# Side-chain preferences of a minibinder against a MORN repeat surface

The target was a sequence from a Marseilleviridae MORN repeat-containing protein: MQKYLGTKEKFIFLSCIDTKDYEEEKARMAQQKHETFPEGKRVYFVLPNGDFHGKVSCFWLDGTKSSECIFVDGKKHGLEKTWDNRGQLLSETNWRRGKKHGQEIFWRDSRIKSFGHWKDGKKHGEHVHIFFELAIQKIFYDEGKVLKEIIL

The starting design was a 68-residue, three-helix minibinder: MKKLSKEEEDELLDAIEKILRSSPKEAVKNFKKDASADFQKLEKQGNPHLAEFKKKELEVIDRVLEEK

Structure prediction before any mutation:
Amino acid sequence: MQKYLGTKEKFIFLSCIDTKDYEEEKARMAQQKHETFPEGKRVYFVLPNGDFHGKVSCFWLDGTKSSECIFVDGKKHGLEKTWDNRGQLLSETNWRRGKKHGQEIFWRDSRIKSFGHWKDGKKHGEHVHIFFELAIQKIFYDEGKVLKEIIL
Amino acid sequence: MKKLSKEEEDELLDAIEKILRSSPKEAVKNFKKDASADFQKLEKQGNPHLAEFKKKELEVIDRVLEEK
């Protein structure tokens, strides 16, 4: 812990011309941390201000992954995946700046359960739910408003 | 049960294909198993519209599995 806090902080003049250099320095300042719980553990990266920045991974007690998500400046951004304790994929969710954006899929026991699209945290486009007994429901949304429904 | 229009059937089959292509191979195999059982059940019950849809669904499933 002291190594992460006792490292010489770089006094970087924000007059640097190239924003790529600034983003590279920010990434270098992110420090890896880990926490252990009775039910598993978490490995993550934080900036000096305490914000998550980088990959956050959670694990079951046996060391298999339970979840994985990317954070940018404290907000989810990119693909989030979750798994059950047998290693089976449960979900994939796409995030943009802390809001669901893009495709989301759910599985249970290696069976397809649902699929949907999101736009800035609102349902948008098709959402499909698959039920056990022949039933398939498809709903089409425009930014949270239902436009059409098909049921089989 | 409502009869679906051809357009509605095509929309459902397209959505099913998207889900299958975005799913692990094991989930697609399980979907095929369930769909095959449903098709046989529908044929016995004499429900030709749903049975025909399920047959088209199985064709989509097989195409996706072949490409994975």

The site lay mostly on target strands, where hydrophobic residues such as Trp107, Ile112, Ile150 and Leu152 were joined by charged Glu126, Lys138 and Lys148. Loops contributed Ser110, Arg111 and Glu133. Below, residues numbered above 68 belong to the target and all others to the binder.

All structures and binding outcomes were computed by a model, and none was measured. Each design was made from, and compared with, the best so far, called the incumbent.

## Helix 1 and the loop beside target Trp107

The first design, p.Leu12Arg+p.Pro24Leu+p.Asp38Glu, was a much poorer predicted binder. Leu12 in helix 1 had rested against target Lys138, Ile150 and Leu152, loop residue Pro24 against Leu89 and Trp107, and Asp38 in helix 2 against Leu134. The variant could not be placed reliably. Burying a charge at position 12 was a plausible cost, but no swap was isolated.

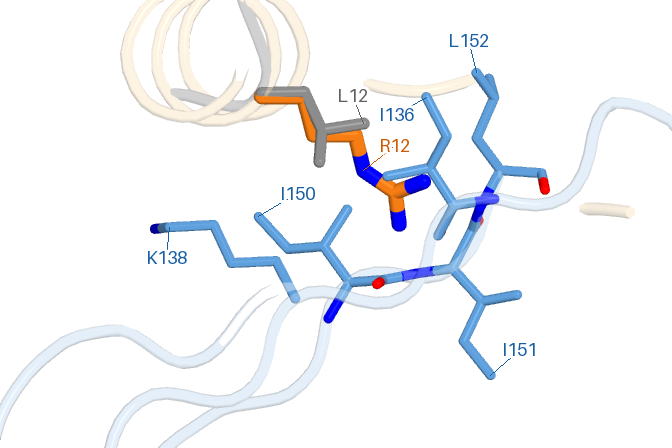
The p.Leu12Arg swap overlaid on the incumbent's pose near target Lys138, Ile150 and Leu152, with the old side chain gray, the new one orange and target residues blue. In every panel, a dashed line is a polar contact in that particular model; the discussion ignores those that don't recur across predictions.

In helix 2, p.Glu26Pro left predicted binding about the same. Both side chains only grazed target Ser110, although binder Ile16 lost its contact with Ile136. Proline may have been tolerated because the start of a helix has less need of a backbone NH. The swap was not kept.

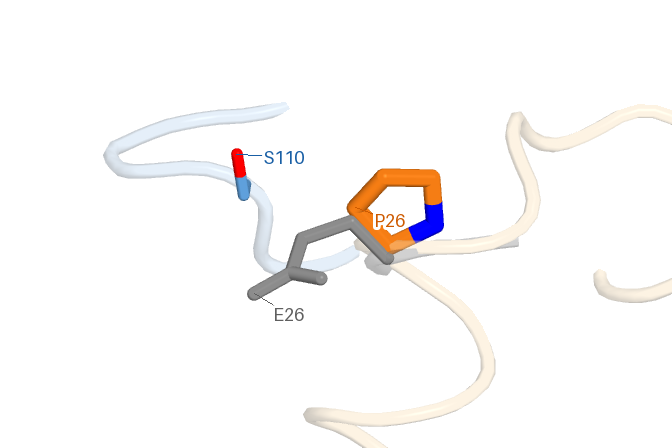
The p.Glu26Pro swap beside target Ser110.

The loop swap p.Ser23Met was predicted to impair binding severely. Serine had hydrogen-bonded to target Trp107 while fitting against that ring and Ile112. With methionine no dependable pose emerged, suggesting that the position needed the hydroxyl, a small side chain, or both.

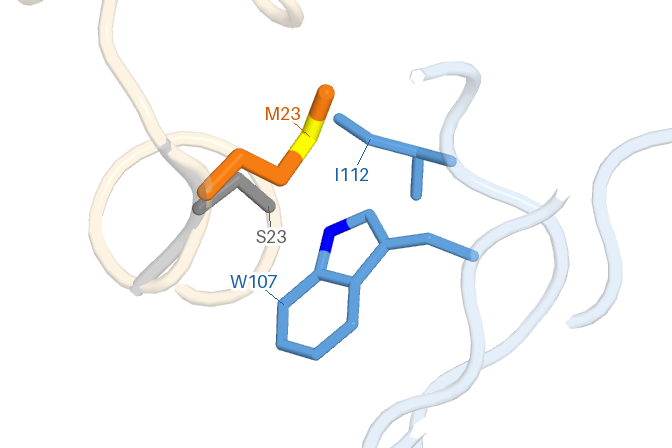
The p.Ser23Met swap overlaid on the incumbent's pose, with target Trp107 and Ile112.

In helix 1, p.Ala15Ser was computed to be favorable and gave a new incumbent. Alanine had simply leaned on target Lys138; serine kept that contact and hydrogen-bonded to both Glu126 and Lys138. Nearby, binder Glu11 exchanged its salt bridge to Lys138 for a backbone hydrogen bond. The hydroxyl probably helped by engaging charged neighbors with little added bulk.

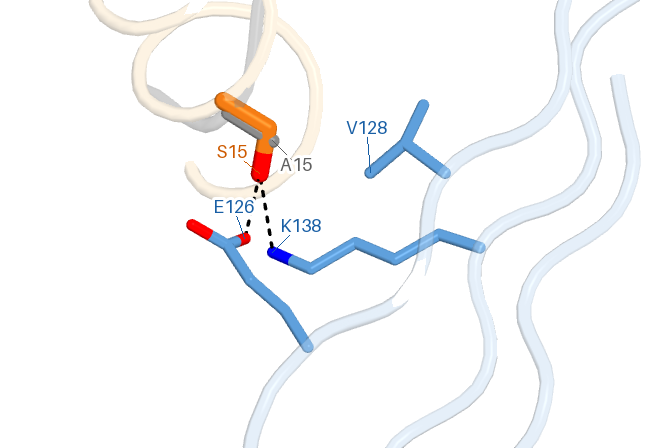
The p.Ala15Ser swap among target Glu126, Val128 and Lys138.

One turn further on, p.Lys18Arg was computed to be neutral and was not retained. Arginine preserved the salt bridge to target Glu126 but brought its positive charge near Lys138, while binder Leu12 lost contact with Ile150. Either basic side chain appeared adequate.

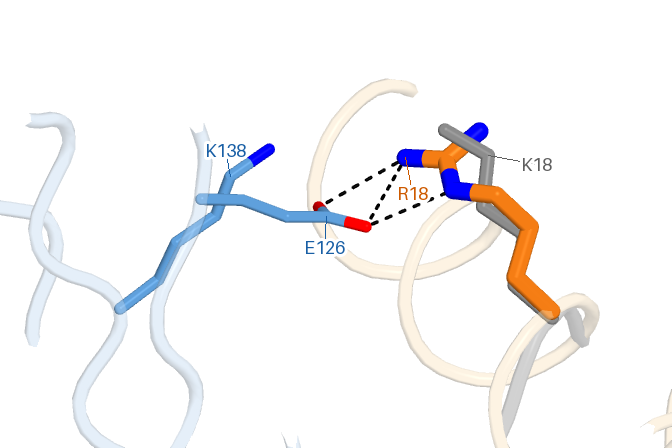
The p.Lys18Arg swap with target Glu126 and Lys138.

## Hydrophobic contacts around target Ile112 and Ile150

The combination p.Pro24Arg+p.Asn30Glu+p.Phe31Leu was computed to be strongly unfavorable. In the incumbent, Pro24 lay on target Leu89 and Trp107. In helix 2, Asn30 hydrogen-bonded to the Ser110 backbone and touched Arg111, and Phe31 met Ile112, Ile130 and Leu134. No reliable complex was obtained, so lost loop rigidity, a lost amide donor and a lost aromatic ring all remained possible causes.

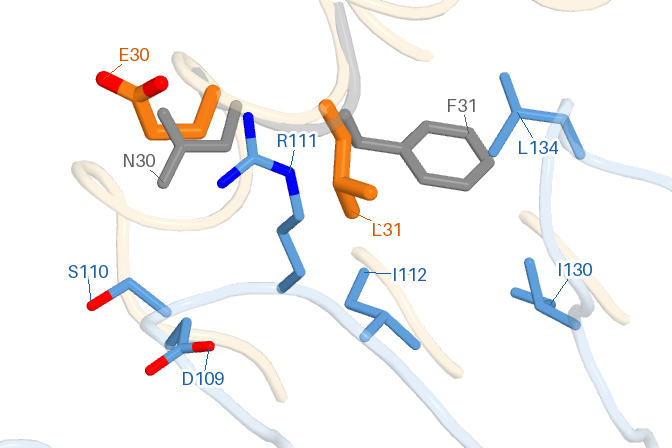
The p.Asn30Glu and p.Phe31Leu swaps overlaid on the incumbent's pose, near target Ser110, Arg111, Ile112 and Ile130.

With a swap in each helix, p.Leu20Phe+p.Ala27Ile+p.Leu50Ile was a far poorer predicted binder. Previously glancing contacts became closer, as Phe20 settled on target Ile112 and Ile27 on Trp107 and Ser110. However, positions 12 and 50 both left Leu152, Ser23 left Ile112, and Asn30 lost its hydrogen bond. The added bulk may have displaced neighbors that already fitted well.

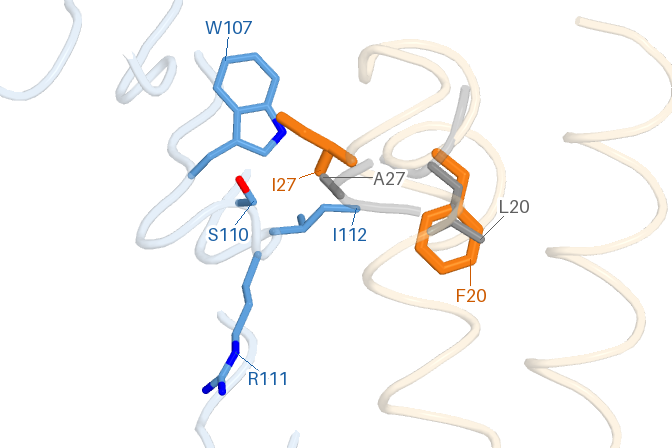
The p.Leu20Phe and p.Ala27Ile swaps near target Trp107, Ser110 and Ile112.

The design p.Leu12Ile+p.Asn30Thr+p.Phe31Ile was predicted to impair binding greatly. It altered the residues facing target Ile150 and Leu152, the Ser110 backbone, and Ile112 and Ile130, respectively, and yielded no trustworthy pose. All the replacements were β-branched, which could have strained the helices as well as reshaping their contact surfaces.

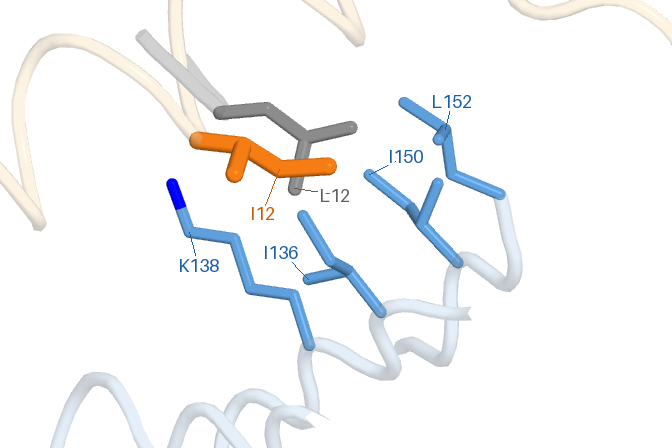
The p.Leu12Ile swap with target Ile136, Lys138, Ile150 and Leu152.

Next, p.Glu8Asn+p.Lys18Arg+p.Glu26His gave a poorer predicted binder. Asn8 in helix 1 stayed against target Ile150 and added a hydrogen bond to Lys148. Arg18 again paired with Glu126 close to Lys138, and His26 gave up the faint contact with Ser110. Elsewhere, Glu11 regained its Lys138 salt bridge, Ile19 shifted from Val128 to Ile105, and Ser23 lost its hydrogen bond to Trp107. The losses may have outweighed the new polar contacts.

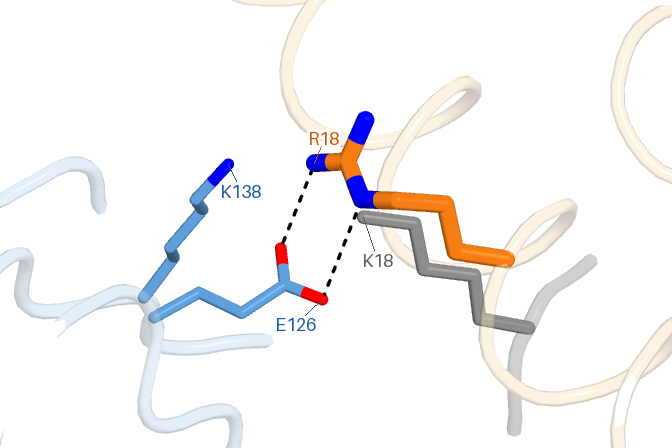
The p.Lys18Arg swap beside target Glu126 and Lys138.

On its own, p.Glu8Trp was computed to be highly unfavorable. Glutamate had lain against target Ile150, as had asparagine, whereas the tryptophan variant had no credible placement. The large indole perhaps did not fit, despite its hydrophobic neighbor.

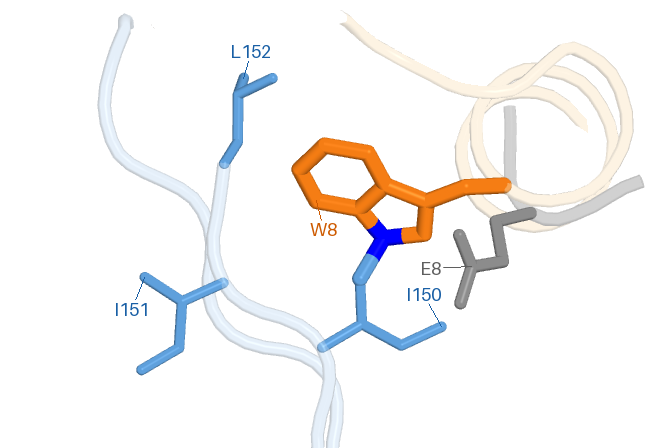
The p.Glu8Trp swap overlaid on the incumbent's pose, with target Ile150, Ile151 and Leu152.

## The turn into helix 2

The design p.Ser23Ala+p.Ala27Ser+p.Asn30Ala was a much poorer predicted binder. Ala23 lost target Trp107 and only brushed Ile112, Ser27 remained peripheral, and Ala30 touched Ser110 without the former hydrogen bond. The salt bridge from binder Lys18 to Glu126 also disappeared. New packing elsewhere apparently could not replace these polar links.

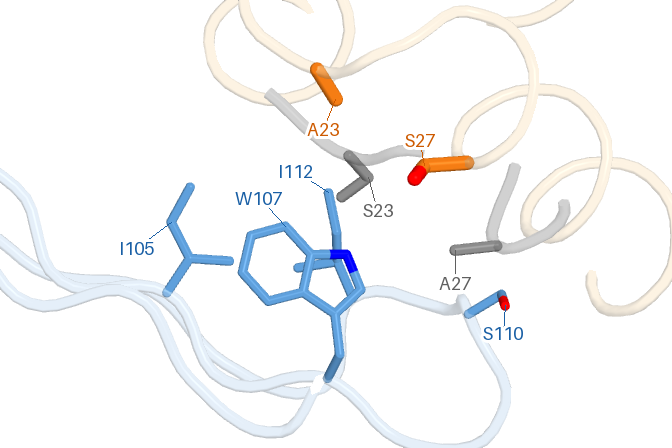
The p.Ser23Ala and p.Ala27Ser swaps near target Trp107, Ser110 and Ile112.

The single swap p.Ser23Leu was predicted to impair binding sharply. Leucine still touched target Trp107 but lost the hydrogen bond and the contact with Ile112. Its neighbors also let go, Ser22 of its bond to Gln103 and Pro24 of Trp107. Together with the methionine and alanine designs, this suggested that hydrophobic contact could not substitute for a small hydrogen-bonding residue here.

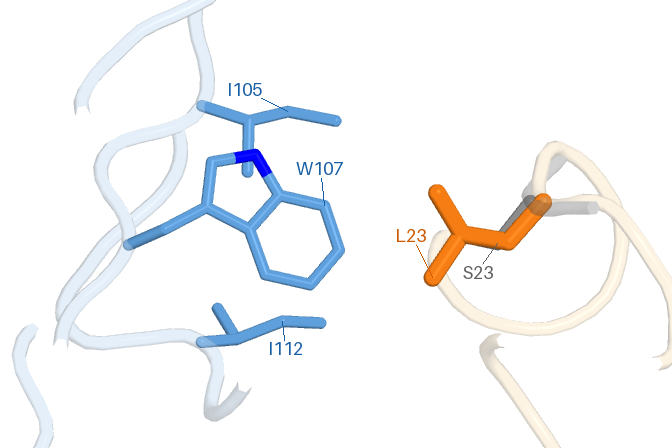
The p.Ser23Leu swap near target Ile105, Trp107 and Ile112, with the old binder overlaid on the new pose.

## Helices 2 and 3 near target Glu133 and Leu134

The combination p.Glu26Ile+p.Asp38Gln+p.Ile61Thr was a better predicted binder and became the incumbent, with Ser15 retained. Ile26 rested on target Ser110, which glutamate had only skimmed. Gln38 reached Glu133 and hydrogen-bonded to its backbone, where aspartate had made scant contact. Position 61 in helix 3 had no stable target contact before or after. Binder Glu11 recovered its salt bridge to Lys138, while Phe31 left Ile112 and Ile130. A longer, neutral amide plausibly suited the acidic Glu133 better than aspartate did, but the gain belonged to the set as a whole.

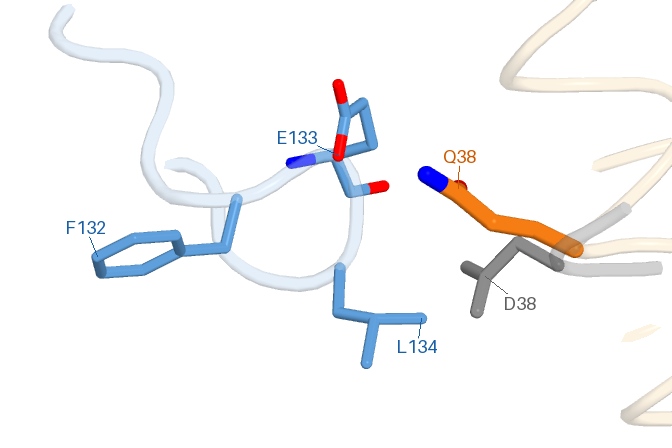
The p.Asp38Gln swap with target Phe132, Glu133 and Leu134.

In helix 3, p.Lys54Phe was predicted to improve binding and was carried forward. Lysine had hardly reached target Glu133, whereas phenylalanine lay against Leu134. Contacts also formed between binder Met1 and Leu152 and between Lys18 and Phe115. Covering a hydrophobic side chain was probably worth more than a loosely placed charge.

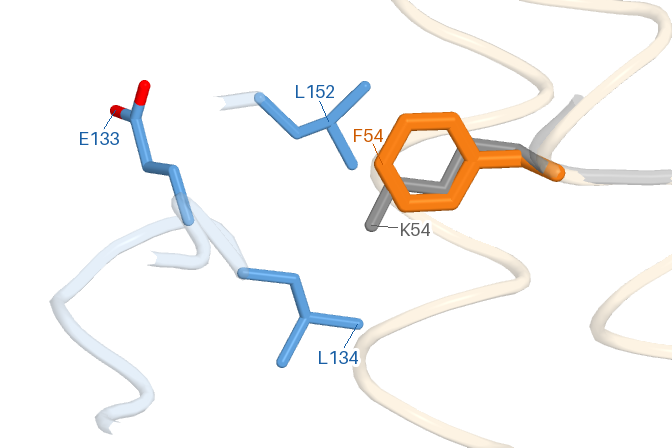
The p.Lys54Phe swap near target Glu133, Leu134 and Leu152.

A turn earlier, p.Leu50Phe made little difference to predicted binding and was not adopted. Leucine by then only grazed target Leu152, and phenylalanine found no lasting partner. An aromatic ring seemed to offer nothing without a surface to cover.

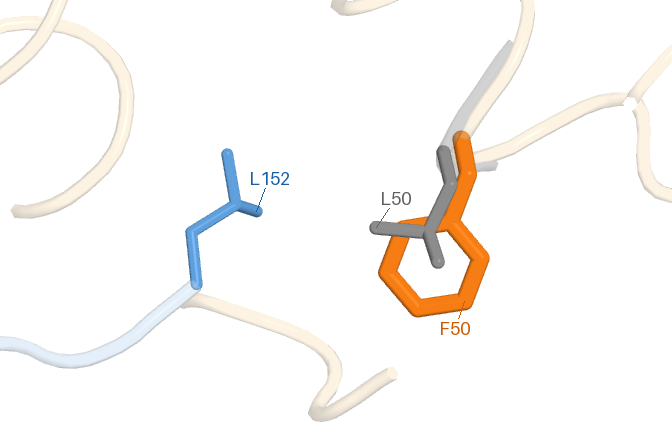
The p.Leu50Phe swap with target Leu152.

## The strands bearing target Glu126, Lys138 and Lys148

The design p.Glu11Asp+p.Phe31Leu+p.Phe53Leu was computed to be very unfavorable. Glu11 had formed a salt bridge with target Lys148 and touched Ile150, Phe31 had met Leu134, and Phe53 in helix 3 had covered Leu152. Each swap shortened a contacting side chain and may have left its partner out of reach, though there was no reliable pose to confirm this.

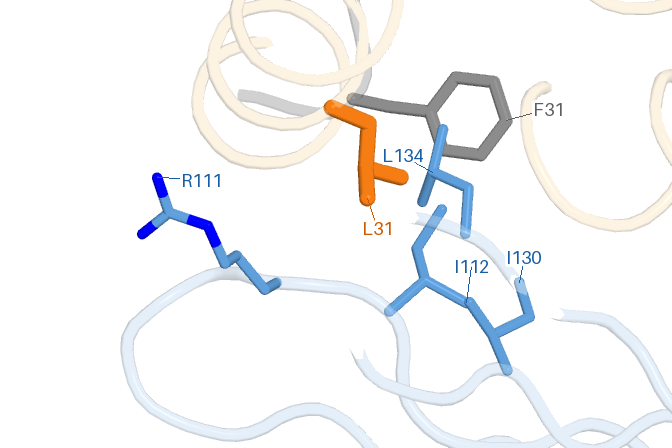
The p.Phe31Leu swap overlaid on the incumbent's pose, near target Ile112, Ile130 and Leu134.

In helix 1, p.Ser15Glu produced a far poorer predicted binder. Serine had hydrogen-bonded to target Glu126 and Lys138, and the variant could not be positioned with confidence. Although glutamate might have paired with Lys138, it probably crowded a space that accepted alanine and serine, and may have repelled Glu126.

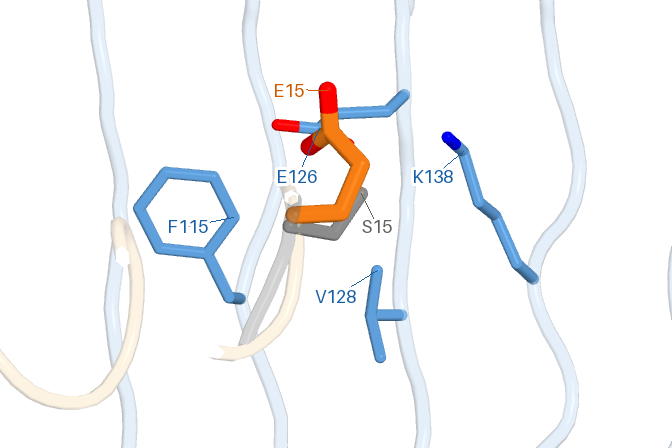
The p.Ser15Glu swap overlaid on the incumbent's pose, among target Phe115, Glu126, Val128 and Lys138.

## The interface as a whole

The best design carried p.Ala15Ser+p.Glu26Ile+p.Asp38Gln+p.Lys54Phe+p.Ile61Thr. It was a far better predicted binder than the start, and its interface was modelled with confidence.

Its sequence was: MKKLSKEEEDELLDSIEKILRSSPKIAVKNFKKDASAQFQKLEKQGNPHLAEFFKKELEVTDRVLEEK

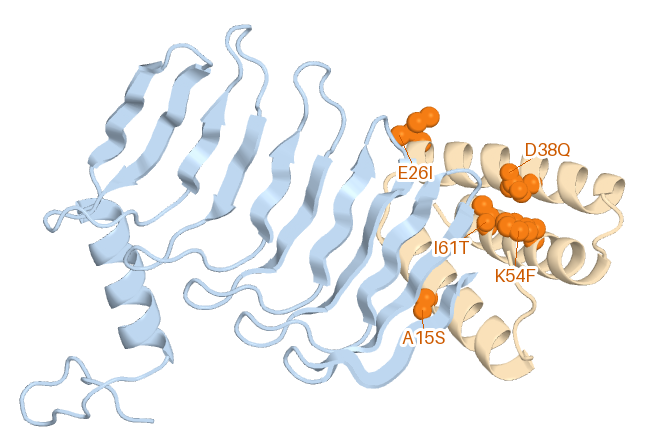
The final complex, with the target pale blue, the binder pale orange and side chains that differ from the start as orange spheres.

The predictions favored hydrophobic coverage of the target strands combined with small, closely fitted polar residues. Binder Leu4, Leu12 and Phe53 covered the region around target Ile150 and Leu152, Ile16 met Ile136, Ile19 met Ile112, Phe115 and Val128, and Pro24 lay on Trp107. Single swaps gave the clearest support to serine at 15 for Glu126 and Lys138, serine at 23 for Trp107, and phenylalanine at 54 for Leu134.

Salt bridges from Glu11, Asp34, Lys41 and position 18, where lysine or arginine served, complemented the target's charges. Ile26 and Gln38 were favored only as a set with Thr61, and the case for keeping Leu12, Asn30 and Phe31 also rested on combined swaps. The predictions disfavored larger hydrophobic residues at 23, glutamate at 15, tryptophan at 8 and, less directly, added bulk at 20 and 27 that came at the expense of existing contacts.